A nanobody against a DUF7344 domain-containing protein

The target, a DUF7344 domain-containing protein from Natrarchaeobius chitinivorans: MDAGLSTDEVLRLLSDARIRTIVTYLYDRPDATLEELAAIVATVEAARSSTIATPTDYERATVELYHSTLPRLDDHEFVSFDPDEGIVRATDVPPPVHALLGITDPQ

The starting nanobody: QVQLVESGGGLVQPGGSLRLSCAASGFDISVFNVGWFRQDPGKEREFVAALRLLGSSAAYADSVKGRFTISRDNAKNTLYLQMNNPKPEDTAVYYCARSVEFPISPPPEEYDYWGQGTQVTVSS

The site combines a helical stretch of the target, including Arg20, Thr24, Tyr25, Asp28, Ile40, Val44, Ala47 and Arg48, with a loop running from Gly102 to Asp105. The nanobody meets it mainly through its three binding loops, CDR1, CDR2 and CDR3. Numbering is sequential along each chain and follows no antibody scheme, and every substitution is in the nanobody. All structures and binding effects here come from computer prediction, with no laboratory measurement behind them.

What happens if we change leucine 53 to alanine and leucine 54 to valine, both in CDR2?

Prediction: Predicted affinity is much lower than at the start. Leu53 only grazes the target's Thr24, but Leu54 rests against its Tyr25, Ile40 and Val44. Shorter side chains may leave that hydrophobic patch uncovered, although the mutant has no reliable pose to confirm it.

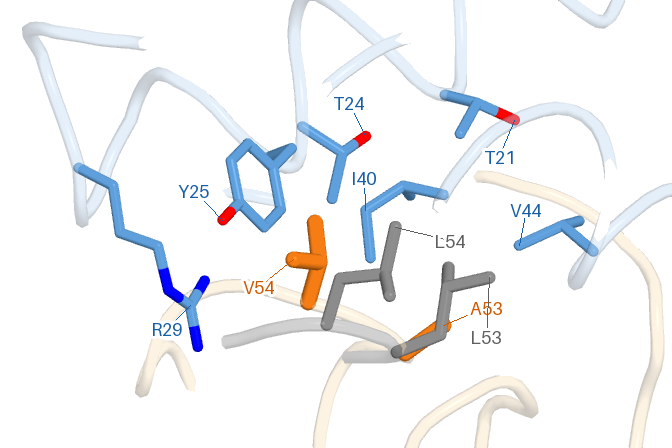
Leucine 54 to valine and leucine 53 to alanine, overlaid on the earlier pose near target Thr24, Tyr25, Ile40 and Val44, with old side chains gray, new ones orange and target residues blue. Dashes in these pictures mark polar contacts in a single prediction; some don't hold up in repeat predictions, and the text doesn't count them.

What about leucine 53 to isoleucine, glycine 55 to asparagine and serine 56 to valine?

Prediction: This mutant is predicted to bind far worse, and its placement is uncertain. Ser56 hydrogen-bonds to the target's Asp28 through both backbone and side chain. Valine has no hydroxyl to offer, but either accompanying substitution could also be responsible.

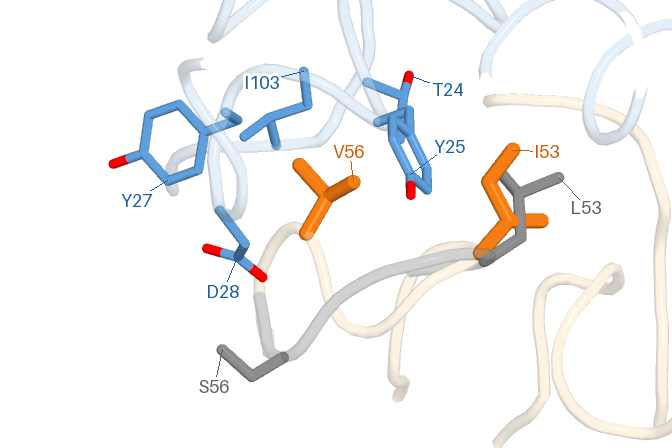
Serine 56 to valine and leucine 53 to isoleucine, overlaid on the earlier pose near target Thr24 and Asp28.

Moving to CDR3, how does proline 103 to glutamine fare?

Prediction: It is predicted to weaken binding, leaving no dependable pose. Pro103 hardly reaches the target's Leu100 and Leu101, so contacts explain little. Its rigid ring may help shape the loop in this particular design.

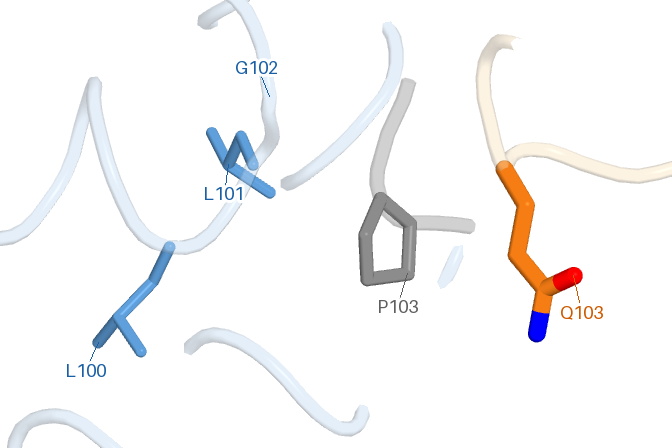
Proline 103 to glutamine, with target Leu100, Leu101 and Gly102.

Suppose we combine glycine 55 to arginine, serine 57 to threonine and serine 105 to glycine?

Prediction: The mutant is predicted to bind much more weakly and cannot be placed with confidence. Gly55 skims the target's Asp28, Ser57 hydrogen-bonds to the backbone of its Ile103, and Ser105 has no lasting contact. Adding or removing glycine alters loop flexibility, one possible cause.

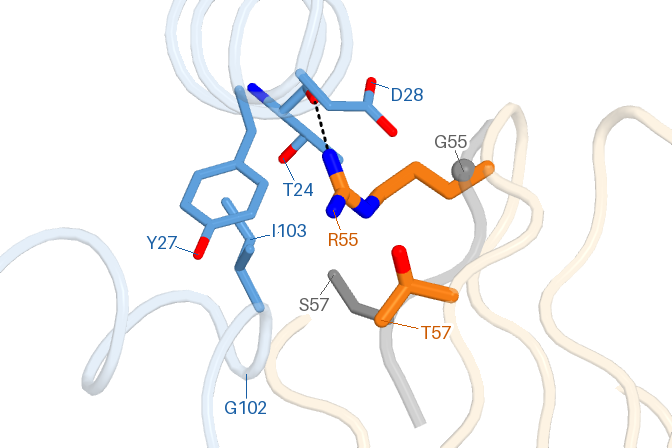
Glycine 55 to arginine and serine 57 to threonine, near target Asp28 and Ile103.

What follows from phenylalanine 32 to tryptophan in CDR1, with leucine 53 to valine?

Prediction: Predicted affinity is far lower, with no trustworthy pose. Phe32 lies against the target's Ala47, where a larger ring may not fit, but we cannot separate that from shortening residue 53.

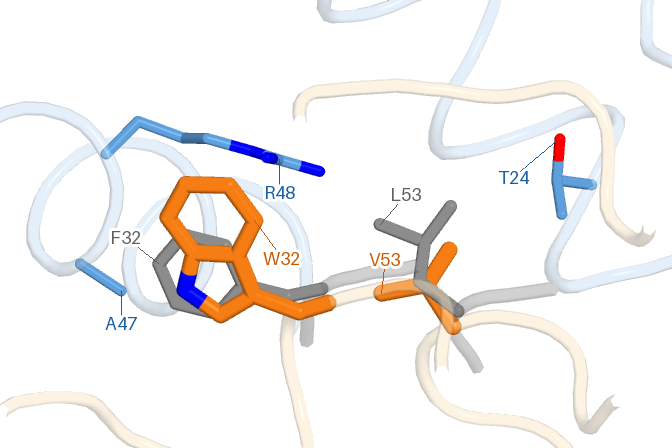
Phenylalanine 32 to tryptophan and leucine 53 to valine, near target Thr24, Ala47 and Arg48.

And alanine 59 to glycine with proline 103 to valine?

Prediction: The pair is predicted to bind worse, again without a settled pose. Neither original residue makes much contact, so the interface offers no explanation. The starting nanobody remains the best design so far.

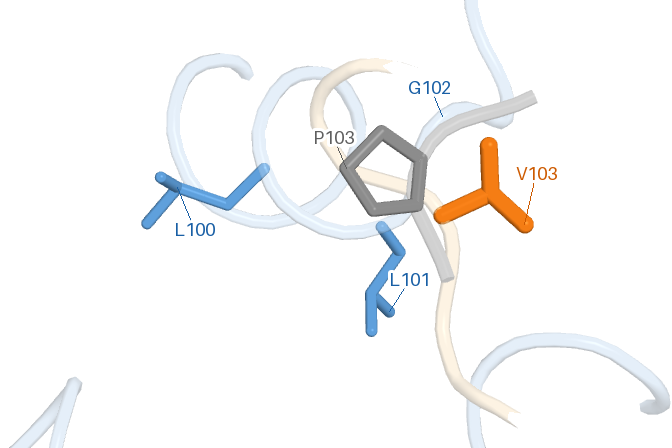
Proline 103 to valine, beside target Leu100 and Leu101.

What do valine 31 to leucine and serine 57 to leucine do?

Prediction: Together they are predicted to strengthen binding, and both are kept. The pose shifts, and residue 31 moves from the target's Val44 to its Thr43 and Ala47, while the nanobody's Leu53 now meets Val44. Residue 57 gives up its hydrogen bond and nestles against target Thr24, Tyr27 and Ile103. Broader nonpolar contact probably helps, though neither leucine is tested alone.

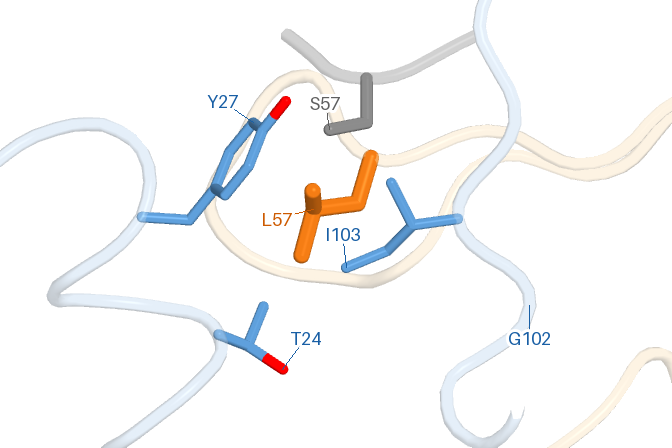
Serine 57 to leucine, among target Thr24, Tyr27 and Ile103.

On this new background, what about leucine 53 to asparagine and proline 103 to asparagine?

Prediction: This mutant is predicted to bind far more weakly, and its pose is unresolved. Pro103 still makes little contact, but Leu53 now covers the target's Val44, a nonpolar surface that a small amide probably suits poorly.

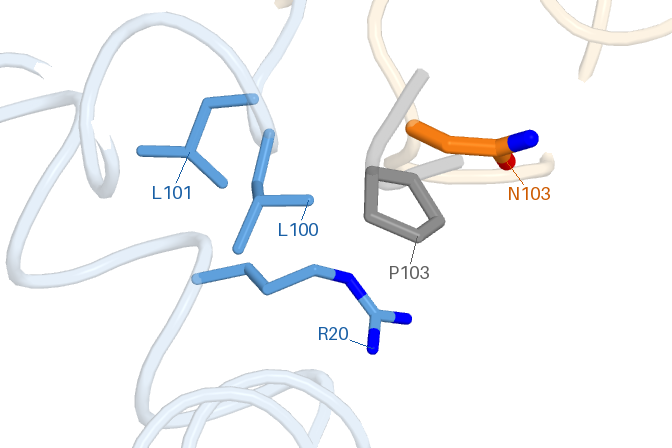
Proline 103 to asparagine, overlaid on the earlier pose near target Arg20 and Leu100.

How does leucine 53 to tyrosine compare?

Prediction: Predicted affinity is higher, making this the best design so far. Tyr53 keeps the contact with the target's Val44, extends to its Thr21 and Arg48, and hydrogen-bonds to both the side chain and backbone of Thr21. The nanobody's Phe102 also settles against target Arg20. Tyrosine seems to suit this mixed surface by pairing a broad ring with a far-reaching hydroxyl.

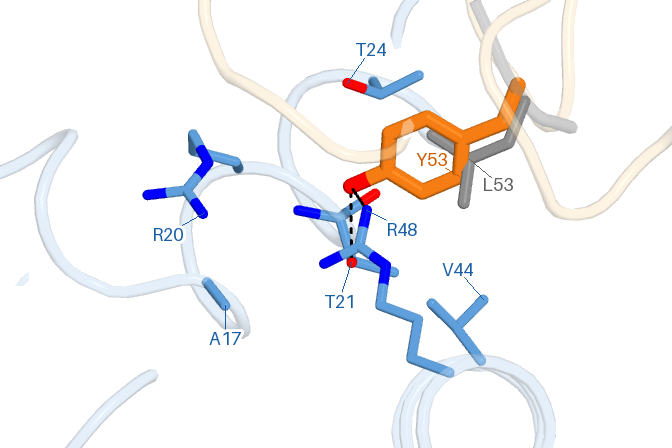
Leucine 53 to tyrosine, with target Thr21, Val44 and Arg48.

What if we add leucine 57 to tryptophan, valine 100 to aspartate and proline 103 to glutamine?

Prediction: Predicted affinity is about the same, and none is adopted here. Residue 57 stays on the target's Tyr27 but trades its Gly102 for His98 and Leu101. Asp100 lies against target Arg48 as valine does, and Gln103 reaches target Ile103. Different contacts need not be better ones.

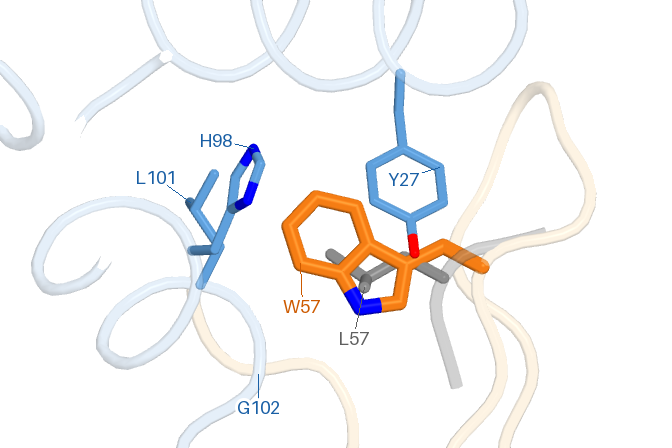
Leucine 57 to tryptophan, near target Tyr27, His98 and Leu101.

What does proline 103 to glutamine do by itself in the best design so far?

Prediction: Predicted binding is essentially unchanged, and proline stays. Neither residue holds a consistent contact, and the nanobody's Arg52 loses its hydrogen bond to target Thr24. The same substitution was unfavorable earlier, so its effect appears to depend on the surrounding design.

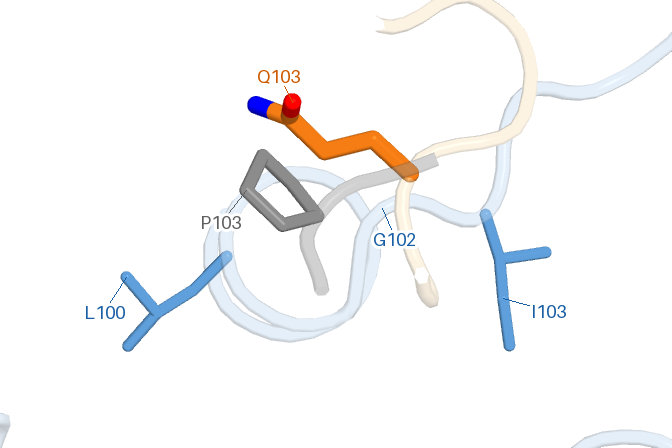
Proline 103 to glutamine, near target Leu100, Gly102 and Ile103.

Now take tyrosine 53 to histidine, phenylalanine 102 to tryptophan and serine 105 to valine: what results?

Prediction: These are predicted to weaken binding greatly. His53 only brushes the target and loses the hydrogen bonds to its Thr21, perhaps because the ring is too short. Trp102 keeps target Arg20 and Leu101 but loses Leu14, while residue 105 has little contact either way. The blame cannot be divided.

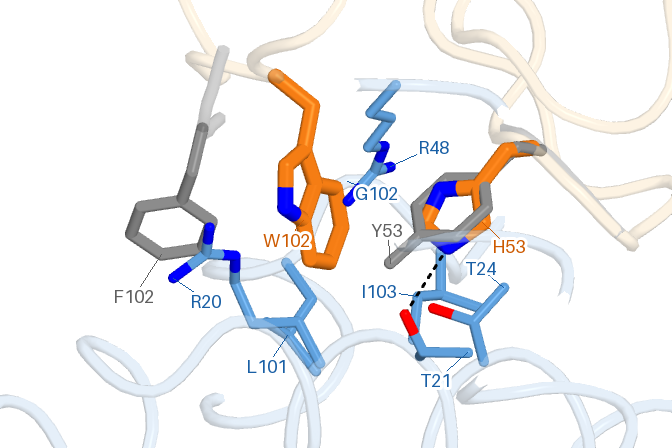
Tyrosine 53 to histidine and phenylalanine 102 to tryptophan, near target Arg20, Thr21, Arg48 and Leu101.

What about leucine 54 to isoleucine alone?

Prediction: The mutant is predicted to bind much worse, with no convincing pose. Isoleucine matches leucine in size but branches next to the backbone, as does the valine tried earlier. The patch formed by target Tyr25, Ile40 and Val44 apparently selects for shape as well as hydrophobicity.

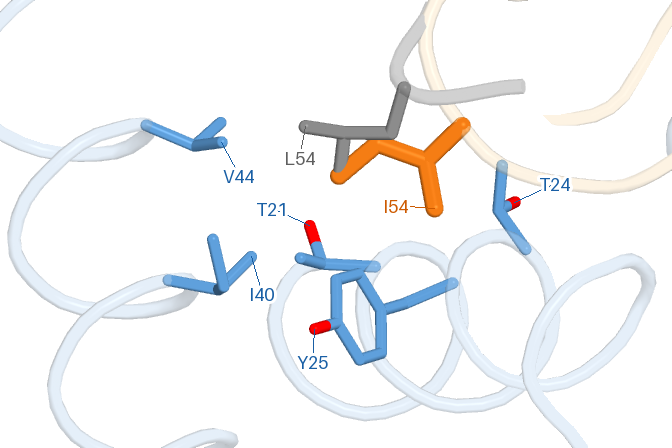
Leucine 54 to isoleucine, overlaid on the earlier pose near target Tyr25, Ile40 and Val44.

How do arginine 52 to lysine, valine 100 to aspartate and isoleucine 104 to valine fare together?

Prediction: The mutant is predicted to bind more tightly, and all three are carried forward. The pose shifts. Lys52 still touches the target's Thr24, and although it lacks arginine's hydrogen bonds to Thr24 and Leu101, it no longer crowds the like-charged Arg20. Asp100 adds a backbone hydrogen bond to target Arg48. Residue 104 exchanges its packing along target residues 101 to 103 for a backbone hydrogen bond to Asp105. Reduced repulsion may contribute, but no substitution is isolated.

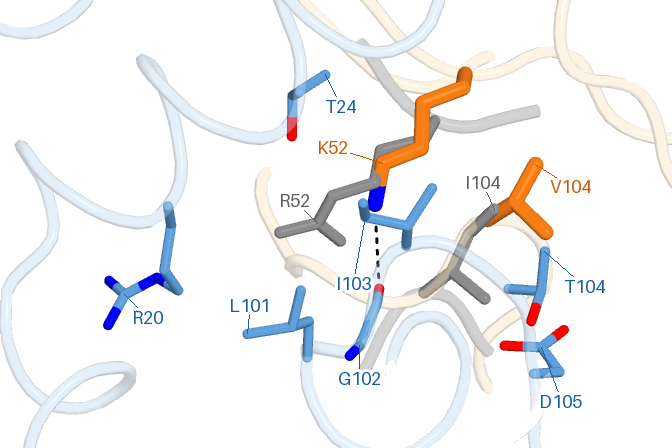
Arginine 52 to lysine and isoleucine 104 to valine, near target Arg20, Thr24, Leu101 and Asp105.

What happens with phenylalanine 32 to glutamate?

Prediction: Predicted affinity is much lower, and no reliable pose emerges. Phe32 now rests on the target's Ala47 and Arg48. A negative charge might seem to suit arginine, but the phenyl ring's fit probably matters more.

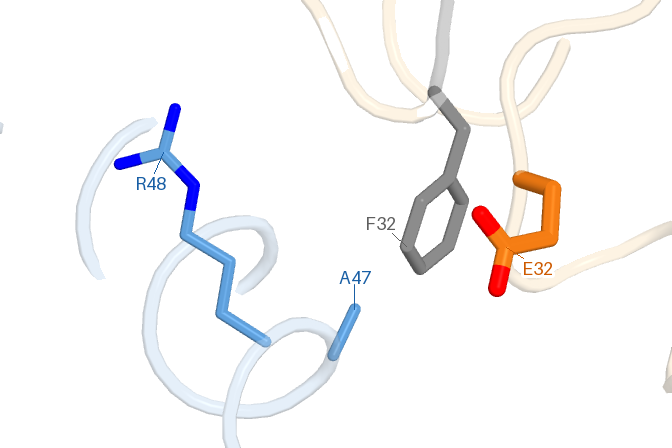
Phenylalanine 32 to glutamate, beside target Ala47 and Arg48.

And tyrosine 53 to aspartate with glycine 55 to arginine?

Prediction: The pair is predicted to bind far worse, with uncertain placement. Aspartate is unlikely to span the target's Thr21, Thr24 and Val44 as tyrosine does, and arginine adds bulk where glycine just meets its Asp28. Either could be costly.

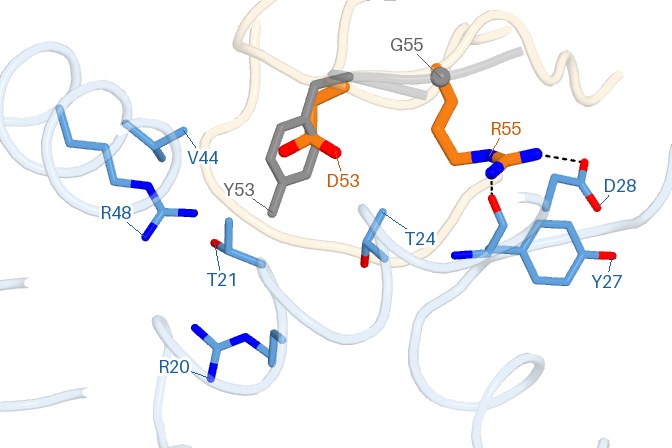
Tyrosine 53 to aspartate and glycine 55 to arginine, near target Thr21, Asp28 and Val44.

What comes of serine 56 to valine, aspartate 100 to tyrosine and serine 105 to asparagine?

Prediction: They are predicted to weaken binding sharply, leaving the pose in doubt. Valine again removes the hydroxyl that bonds to target Asp28, and tyrosine puts a large ring where Asp100 meets target Arg48. Ser105 has no regular contact, and the individual effects are unknown.

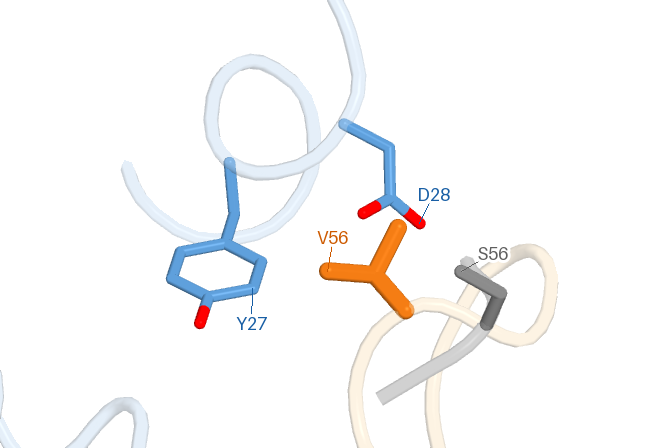
Serine 56 to valine, overlaid on the earlier pose beside target Tyr27 and Asp28.

The best design overall carries Leu31, Lys52, Tyr53, Leu57, Asp100 and Val104. It has a confidently modelled interface and is predicted to bind far better than the start.

Its sequence: QVQLVESGGGLVQPGGSLRLSCAASGFDISLFNVGWFRQDPGKEREFVAALKYLGSLAAYADSVKGRFTISRDNAKNTLYLQMNNPKPEDTAVYYCARSDEFPVSPPPEEYDYWGQGTQVTVSS

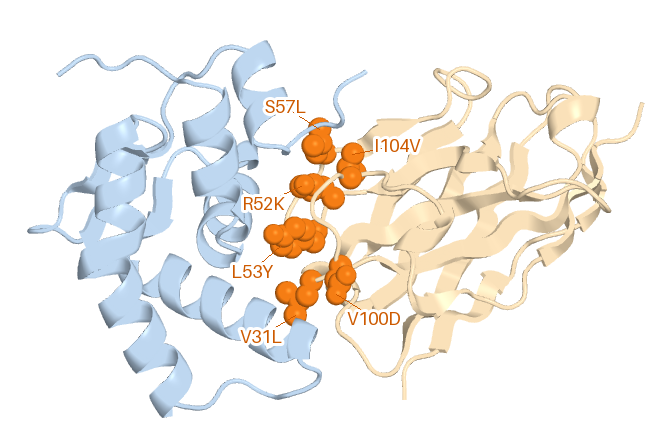
The final complex, with the target pale blue, the nanobody pale orange and side chains that differ from the start as orange spheres.

So what does this target want? The predictions favor an interface centered on CDR2: tyrosine at 53 to bond with target Thr21 and cover Val44, leucine at 54 for the hydrophobic patch, a small hydrogen-bonding serine at 56 facing Asp28, and a sizeable nonpolar residue at 57 against Tyr27. Around this core, the nanobody's Leu31 and Phe32 cover target Ala47, and its Phe102 meets target Arg20, Leu101 and Ile103. Lys52, Asp100 and Val104 are favored as a set.

The predictions most clearly disfavor isoleucine at 54 and glutamate at 32. With less certainty, because these were tried only in combination, they also argue against smaller residues at 53, replacing Gly55, valine at 54 or 56, and tryptophan at 32 or 102.